The target was a bacterial RapZ C-terminal domain-containing protein: MTELVIDLFSFGYQKSGIPEDETDNNGGFVFDCRFLPNPGREPEYADLTGKDAEVISYLEKYSQVKEFLEAAKKIVDLAIENYLERGFAHLMISFGCTGGQHRSVYCAEHMRRYLAEKPITVKLHHTELERGQP

The starting minibinder had the sequence: EEVVEKVLVAGEEEELAEELREFMAEVWREDDEEERKGESVYLRFVLFLTMKNGKFILKIKVRRRRRRRRRRR

Co-folded model of the target and the binder:
Amino acid sequence: MTELVIDLFSFGYQKSGIPEDETDNNGGFVFDCRFLPNPGREPEYADLTGKDAEVISYLEKYSQVKEFLEAAKKIVDLAIENYLERGFAHLMISFGCTGGQHRSVYCAEHMRRYLAEKPITVKLHHTELERGQP
Amino acid sequence: EEVVEKVLVAGEEEELAEELREFMAEVWREDDEEERKGESVYLRFVLFLTMKNGKFILKIKVRRRRRRRRRRR
Repeated sequence: MTELVIDLFSFGYQKSGIPEDETDNNGGFVFDCRFLPNPGREPEYADLTGKDAEVISYLEKYSQVKEFLEAAKKIVDLAIENYLERGFAHLMISFGCTGGQHRSVYCAEHMRRYLAEKPITVKLHHTELERGQP
Repeated sequence: EEVVEKVLVAGEEEELAEELREFMAEVWREDDEEERKGESVYLRFVLFLTMKNGKFILKIKVRRRRRRRRRRR
């Protein structure tokens, strides 16, 4: 049985853009978080990320955020089921928002927690947060 | 490389997932037929999900990584 590895990304459309698929497949799933409420416009969140409790609490107040993630989970479940049946070893999933700091990071962390309950390997990459670290 | 685009619009998550399931099944069935003819292609799905006016909009690109056709020598 082929083990499936998921590379899970967050990114900024105005920064790195959609991550490239290192497997030469040029495939994957891209979820656009830009329509979600944007905490980055508020001074109290400007230096925080989607991993910080304050940003998480801000986003989780909105049913639209929950609805978006529920749809994303169903889509990802279908992809996992399909890829496992066909014996594929790799699936790329990306969440993007404008700056890649709040909304996309939150969504990717949420997805990682959801996927942790599955018999698959998930590697999480916060593209823009990693770029800011020397 | 061939790219096929599809757009799904649905009001509920389950409806969106079912339509995607049906589309993926059709694509894989076509891929199995091509493989049986010796024209193996490598398929990947590129999905773009957003919401507008209370509806999910899912744009799907199916990328066919076409194996280069060469005259057998």

All structures and binding changes described here were predicted computationally, not observed experimentally.

The first mutant was W28F+L47S. Binder W28 lay against target N82, R86 and F88 and hydrogen-bonded to N82, while binder L47 touched target F29 and paired with the backbone of G28 and V30. Versus the starting sequence, this mutant was predicted to be the weaker binder. It could not be placed reliably on the target, leaving the cause unresolved.

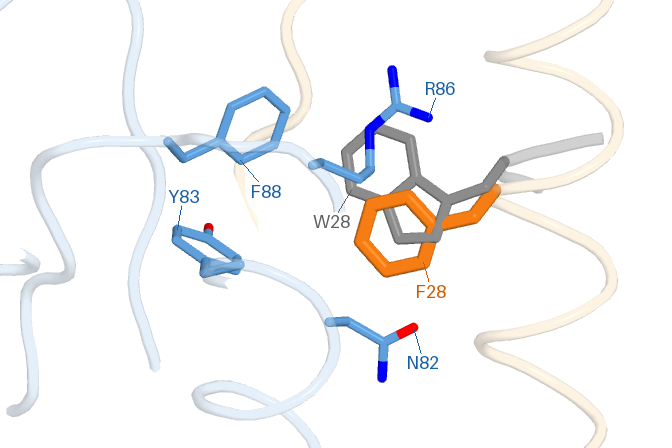
W28F beside target N82, Y83, R86 and F88, with the old side chain gray, the new one orange and target residues blue. Each close-up shows one of several predicted models, with close polar atoms joined by dashes; the description keeps to bonds found in a majority of the models.

E1R+E14N+L47I changed binder E1, which had no lasting contact, E14, which formed a salt bridge with target K74, and L47, beside target F29. Modelled affinity hardly moved, and the starting sequence remained the working design. Binder N14 hydrogen-bonded to target K74, and binder I47 touched target F29 and F31 while pairing with V30 and D32, suggesting an exchange of comparable interactions.

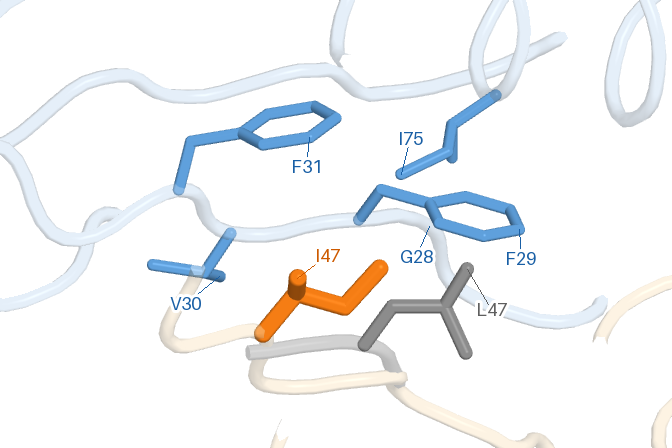
L47I near target F29, V30 and F31.

E14F+F45Q removed the charge facing target K74 and replaced binder F45, whose backbone bonded to target G28. Following these mutations, predicted binding was reduced. No dependable complex emerged, and either the missing salt bridge or the loss of an aromatic strand residue could have contributed.

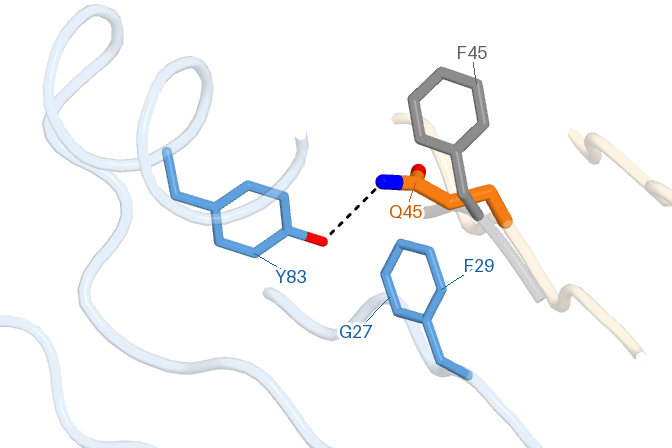
F45Q near target G27, F29 and Y83.

In L49Q+F56W, the original leucine paired with target V30 and D32 and sat among F31, F68, A71 and I75, while the phenylalanine rested on target E67 and A71. The mutations severely compromised predicted affinity. The binding geometry was uncertain, but a polar amide would plausibly suit this hydrophobic patch poorly, and tryptophan may have added crowding.

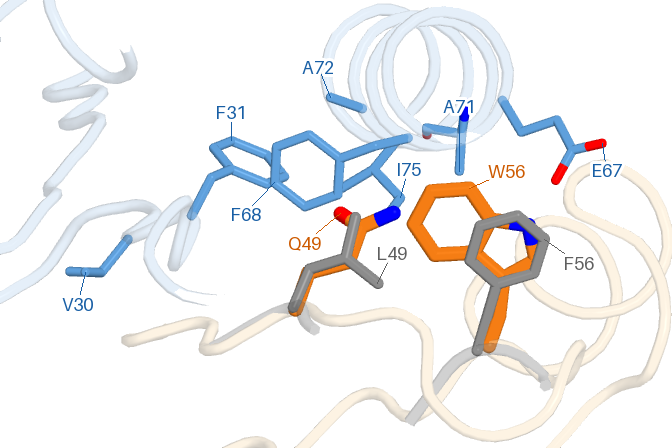
L49Q+F56W superimposed on the working design's pose, with target F31, E67, F68, A71 and I75.

Y42S+V46G+L47R altered three residues of the binder's strand 2, which touched target N25, G27 and F29, respectively. Against the working design, this mutant was expected to bind far more weakly. Its contacts could not be assigned with confidence, although a flexible glycine might have loosened the pairing strand.

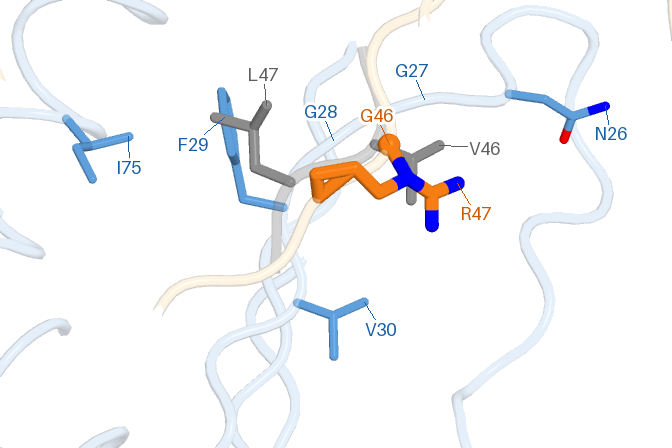
V46G+L47R alongside target G27, G28, F29 and V30.

E13A+L20Y fell in the binder's helix, where the glutamate met target E70, A71 and K74 and the leucine met target I75 and L78. Computed affinity moved upward, and this became the working design. The alanine kept target A71 and K74 and the tyrosine kept I75 and L78, although binder M24 and L58 lost packing contacts. Removing an acid near target E70 may have eased repulsion, or the ring may have covered the hydrophobic surface better.

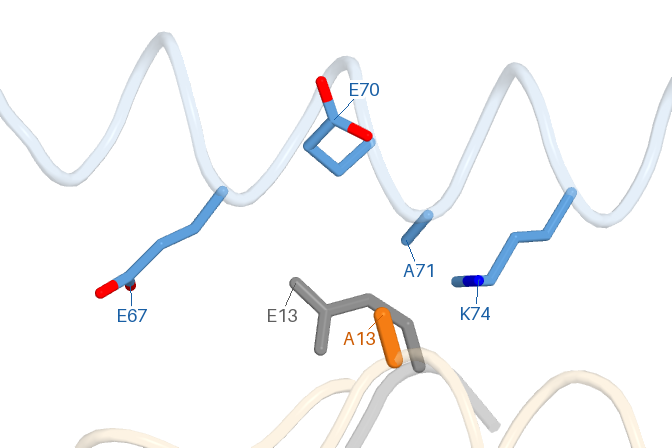
E13A facing target E70, A71 and K74.

A13L+L16F enlarged binder A13, beside target A71 and K74, and binder L16, which only grazed target A71. Binding was reduced in the prediction. The new leucine added target E70 and the phenylalanine reached A71 and I75, while binder W28 lost target F88. Extra bulk may therefore have shifted the helix.

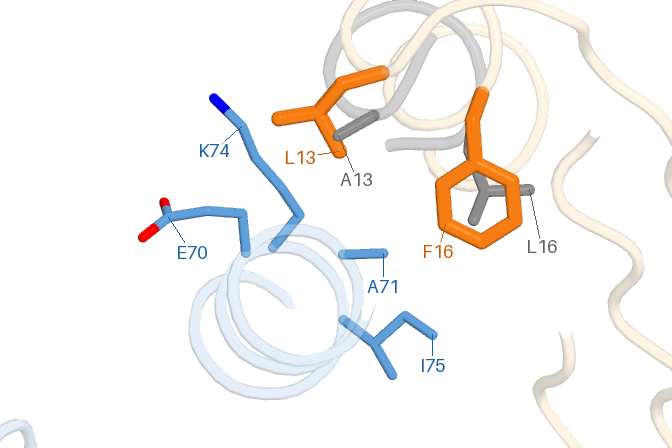
A13L+L16F facing target E70, A71, K74 and I75.

W28E+L47R placed charges where tryptophan had covered target N82, R86 and F88 and leucine had touched F29. The pair largely spared predicted affinity and was not adopted. Binder E28 hydrogen-bonded to target N82, while binder R47 retained strand pairing and bonded to target G28 and Y83. These polar interactions possibly offset the lost aromatic packing.

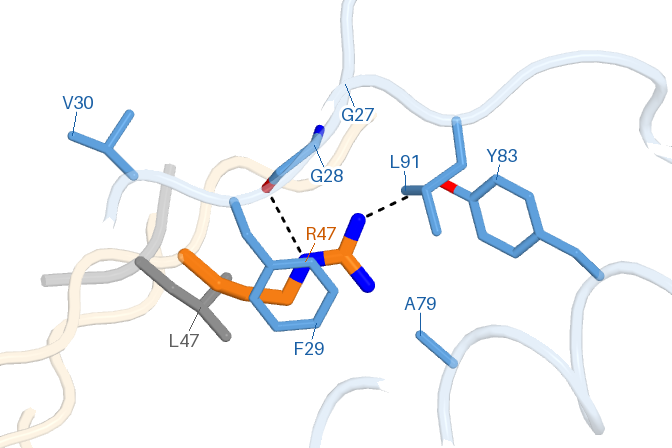
L47R near target G28, F29, V30 and Y83.

Y20Q+R65Y replaced the binder tyrosine lying on target I75 and L78 and an arginine with no persistent contact. Relative to the working design, the mutant was predicted to bind more weakly. The glutamine kept target I75 but lost L78, and binder Y65 remained unengaged, making loss of the ring at position 20 the likelier cause.

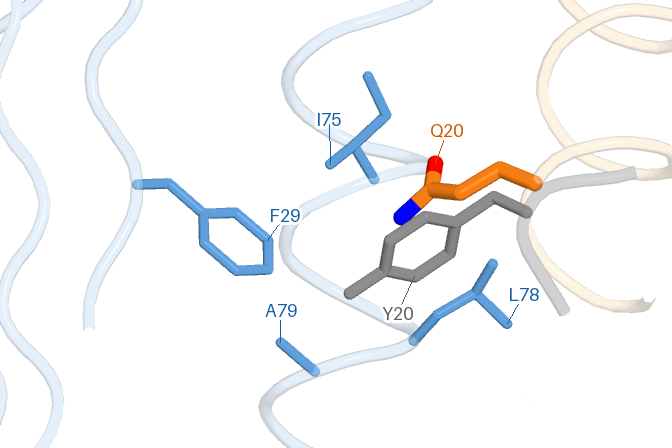
Y20Q near target F29, I75, L78 and A79.

A13Y+D31M+T50I changed the alanine beside target A71 and K74, an aspartate salt-bridged to target R86, and a threonine skimming target D32 and F35. Modelled affinity moved downward. The tyrosine added target E70, the methionine met N26 and the isoleucine settled against F35. Crowding at binder position 13 or the lost salt bridge may have outweighed this packing.

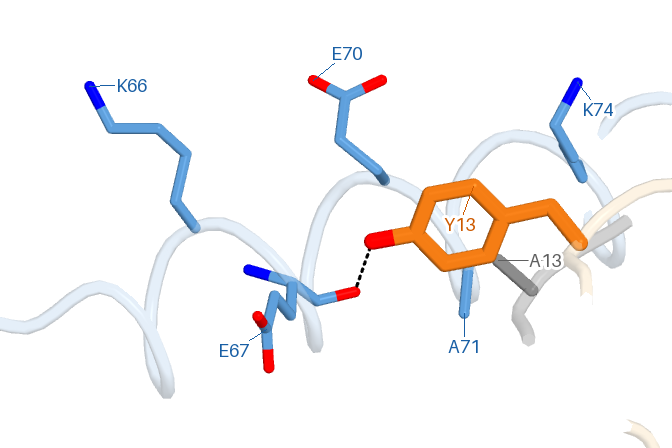
A13Y facing target E70, A71 and K74.

L47P+F56Y replaced the leucine engaging target F29 and V30 and the phenylalanine on target E67 and A71. Following this change, computed binding was reduced. Proline kept the leucine's contacts and tyrosine bonded to the backbone of target E67, so the contacts offered little explanation. Proline, which lacks an amide hydrogen, may have strained the strand.

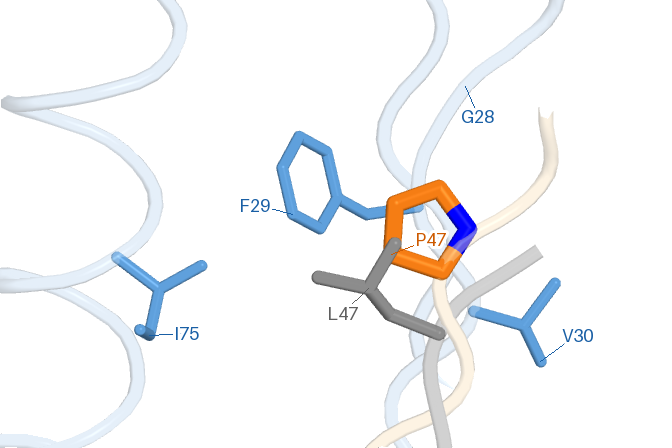
L47P near target G28, F29 and V30.

L16P+F48E affected binder L16, marginally touching target A71, and binder F48, resting on target I18 and V30. The mutations compromised predicted affinity. The proline only brushed target I75, the glutamate scarcely reached I18 and V30, and binder E14 lost its salt bridge to target K74. Helix distortion and lost hydrophobic packing were both plausible causes.

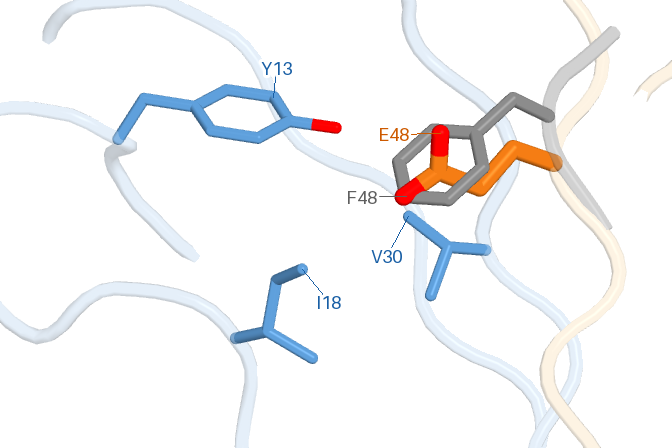
F48E near target Y13, I18 and V30.

R21P+F45Y+L58R replaced an arginine that touched target L78 and salt-bridged to E81, a phenylalanine backbone-paired with target G28, and a leucine grazing target I75. Compared with the working design, this was predicted to be a much weaker binder. No reliable pose was obtained, but a helical proline or a charge at a hydrophobic strand position could have disturbed the binder's fold.

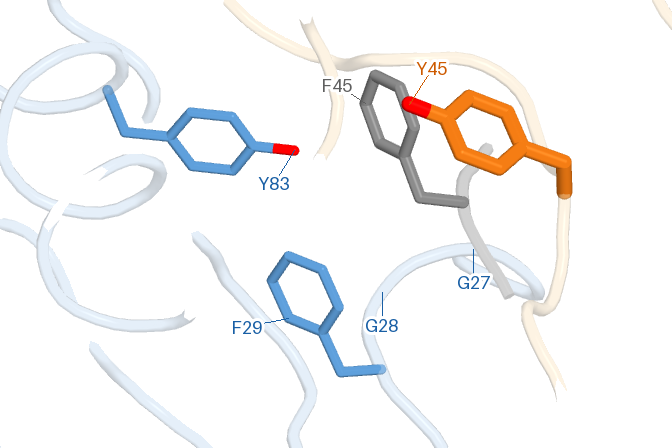
F45Y near target G28, F29 and Y83.

W28F+L47S was then applied to the design carrying E13A+L20Y, where the tryptophan covered target N82, R86 and F88 and the leucine engaged F29 and V30. Predicted affinity rose sharply, giving a new working design. Both replacements kept those partners, and the serine backbone also bonded to target G28. Binder Y20 gained target F29, and binder Y42 and L43 formed hydrogen bonds to target N25 and N26, respectively. Smaller side chains may have allowed closer seating. Because the same pair had lowered predicted affinity in the starting sequence, its benefit evidently depended on one or both helix mutations.

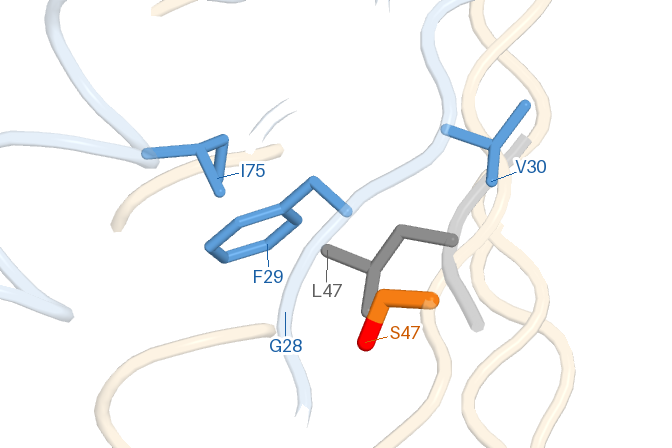
L47S near target G28, F29, V30 and I75.

D31A+E39Y+Y42K changed the aspartate bridging to target R86, a glutamate without a stable partner, and a tyrosine hydrogen-bonded to target D24 and N25. Modelled binding was enhanced, and all three mutations were carried forward. Binder K42 formed a salt bridge with target D24 and bonded to its backbone, whereas binder A31 hardly reached target R86 and binder Y39 stayed unengaged. The new charge pair was a plausible contributor, though it was not tested alone.

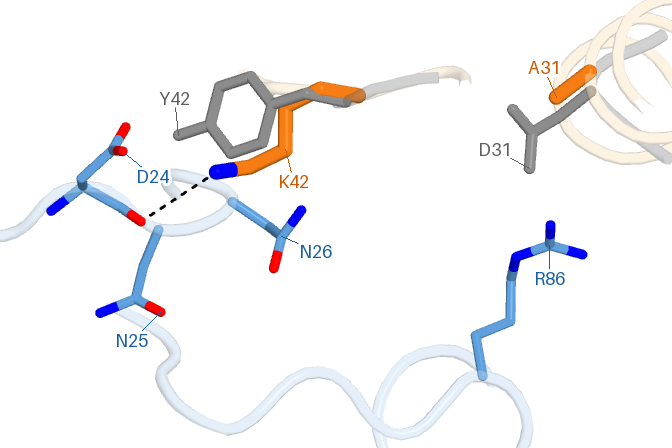
D31A+Y42K with target D24, N25, N26 and R86.

R44N+V46L replaced an arginine that salt-bridged to target D21 and touched N26, and a valine in slight contact with target G28. The mutations essentially spared computed affinity and were not retained. The asparagine bonded to the backbone of target N25, perhaps compensating for the salt bridge, while the leucine only skimmed target G28 and V30.

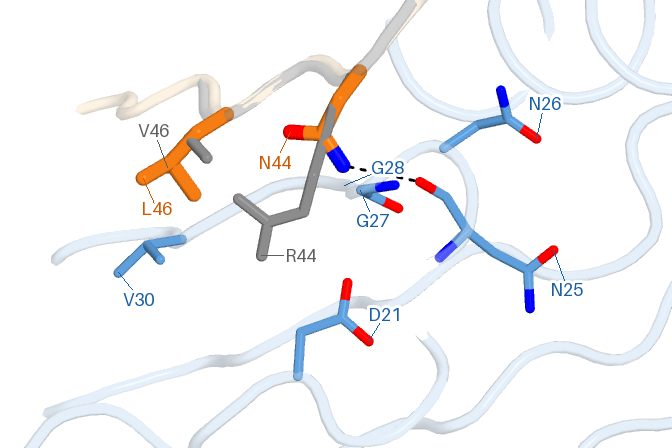
R44N+V46L alongside target D21, N25, G28 and V30.

R21S+R44Y+F56Y removed the arginines bridging to target E81 and D21 and altered the ring on target E67 and A71. Versus the working design, it was predicted to bind about equally well and was not adopted. The serine barely reached target L78, but binder Y44 hydrogen-bonded to target D21 and lay along N25 to G27, and binder Y56 bonded to the backbone of target E67. These gains may have balanced the lost salt bridges.

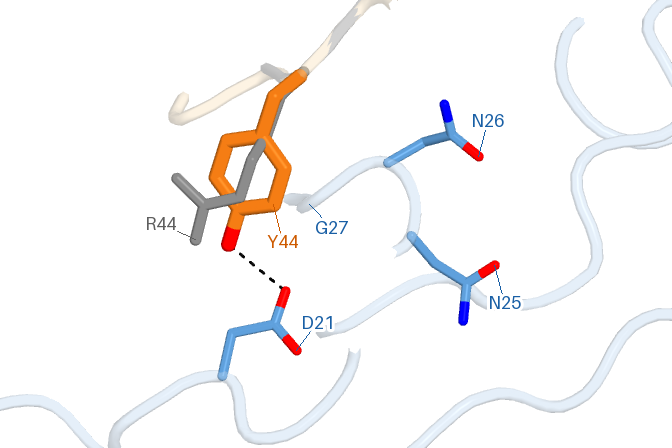
R44Y near target D21, N25, N26 and G27.

The best design, predicted to bind far more strongly than the start, carried E13A+L20Y+W28F+D31A+E39Y+Y42K+L47S: EEVVEKVLVAGEAEELAEEYREFMAEVFREADEEERKGYSVKLRFVSFLTMKNGKFILKIKVRRRRRRRRRRR

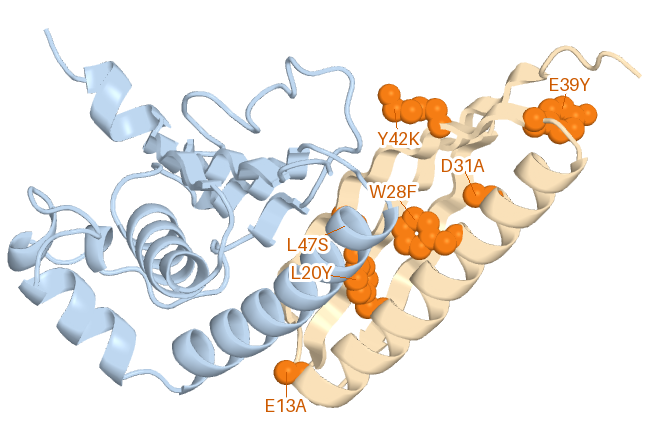
The final complex, with the target pale blue, the binder pale orange and the mutated side chains as orange spheres.

Overall, the predictions favored a binder strand, residues 43 to 49, paired with the target from N26 to D32. Hydrophobic side chains accompanied this pairing, with binder F48, L49 and M51 covering target V30, F31, F35 and F68, and an aromatic residue at binder position 56 lying on target A71. On the binder's helix, the preferred combination was a small residue at 13, tyrosine at 20 over target F29, I75 and L78, and phenylalanine at 28 against target N82, R86 and F88. That phenylalanine and serine at binder position 47 were favored together, but only once E13A+L20Y was present.

At the margins, the predictions favored a design with lysine at binder position 42 facing target D24, while the salt bridges from binder positions 14, 21 and 44 could be traded for other contacts. They disfavored mutants with bulk at binder position 13, proline in the helix or pairing strand, glycine at 46, replacement of F45, or glutamine or glutamate in place of the packing residues at 20, 48 and 49. Since every mutation was made in combination, these single-position preferences remained inferences.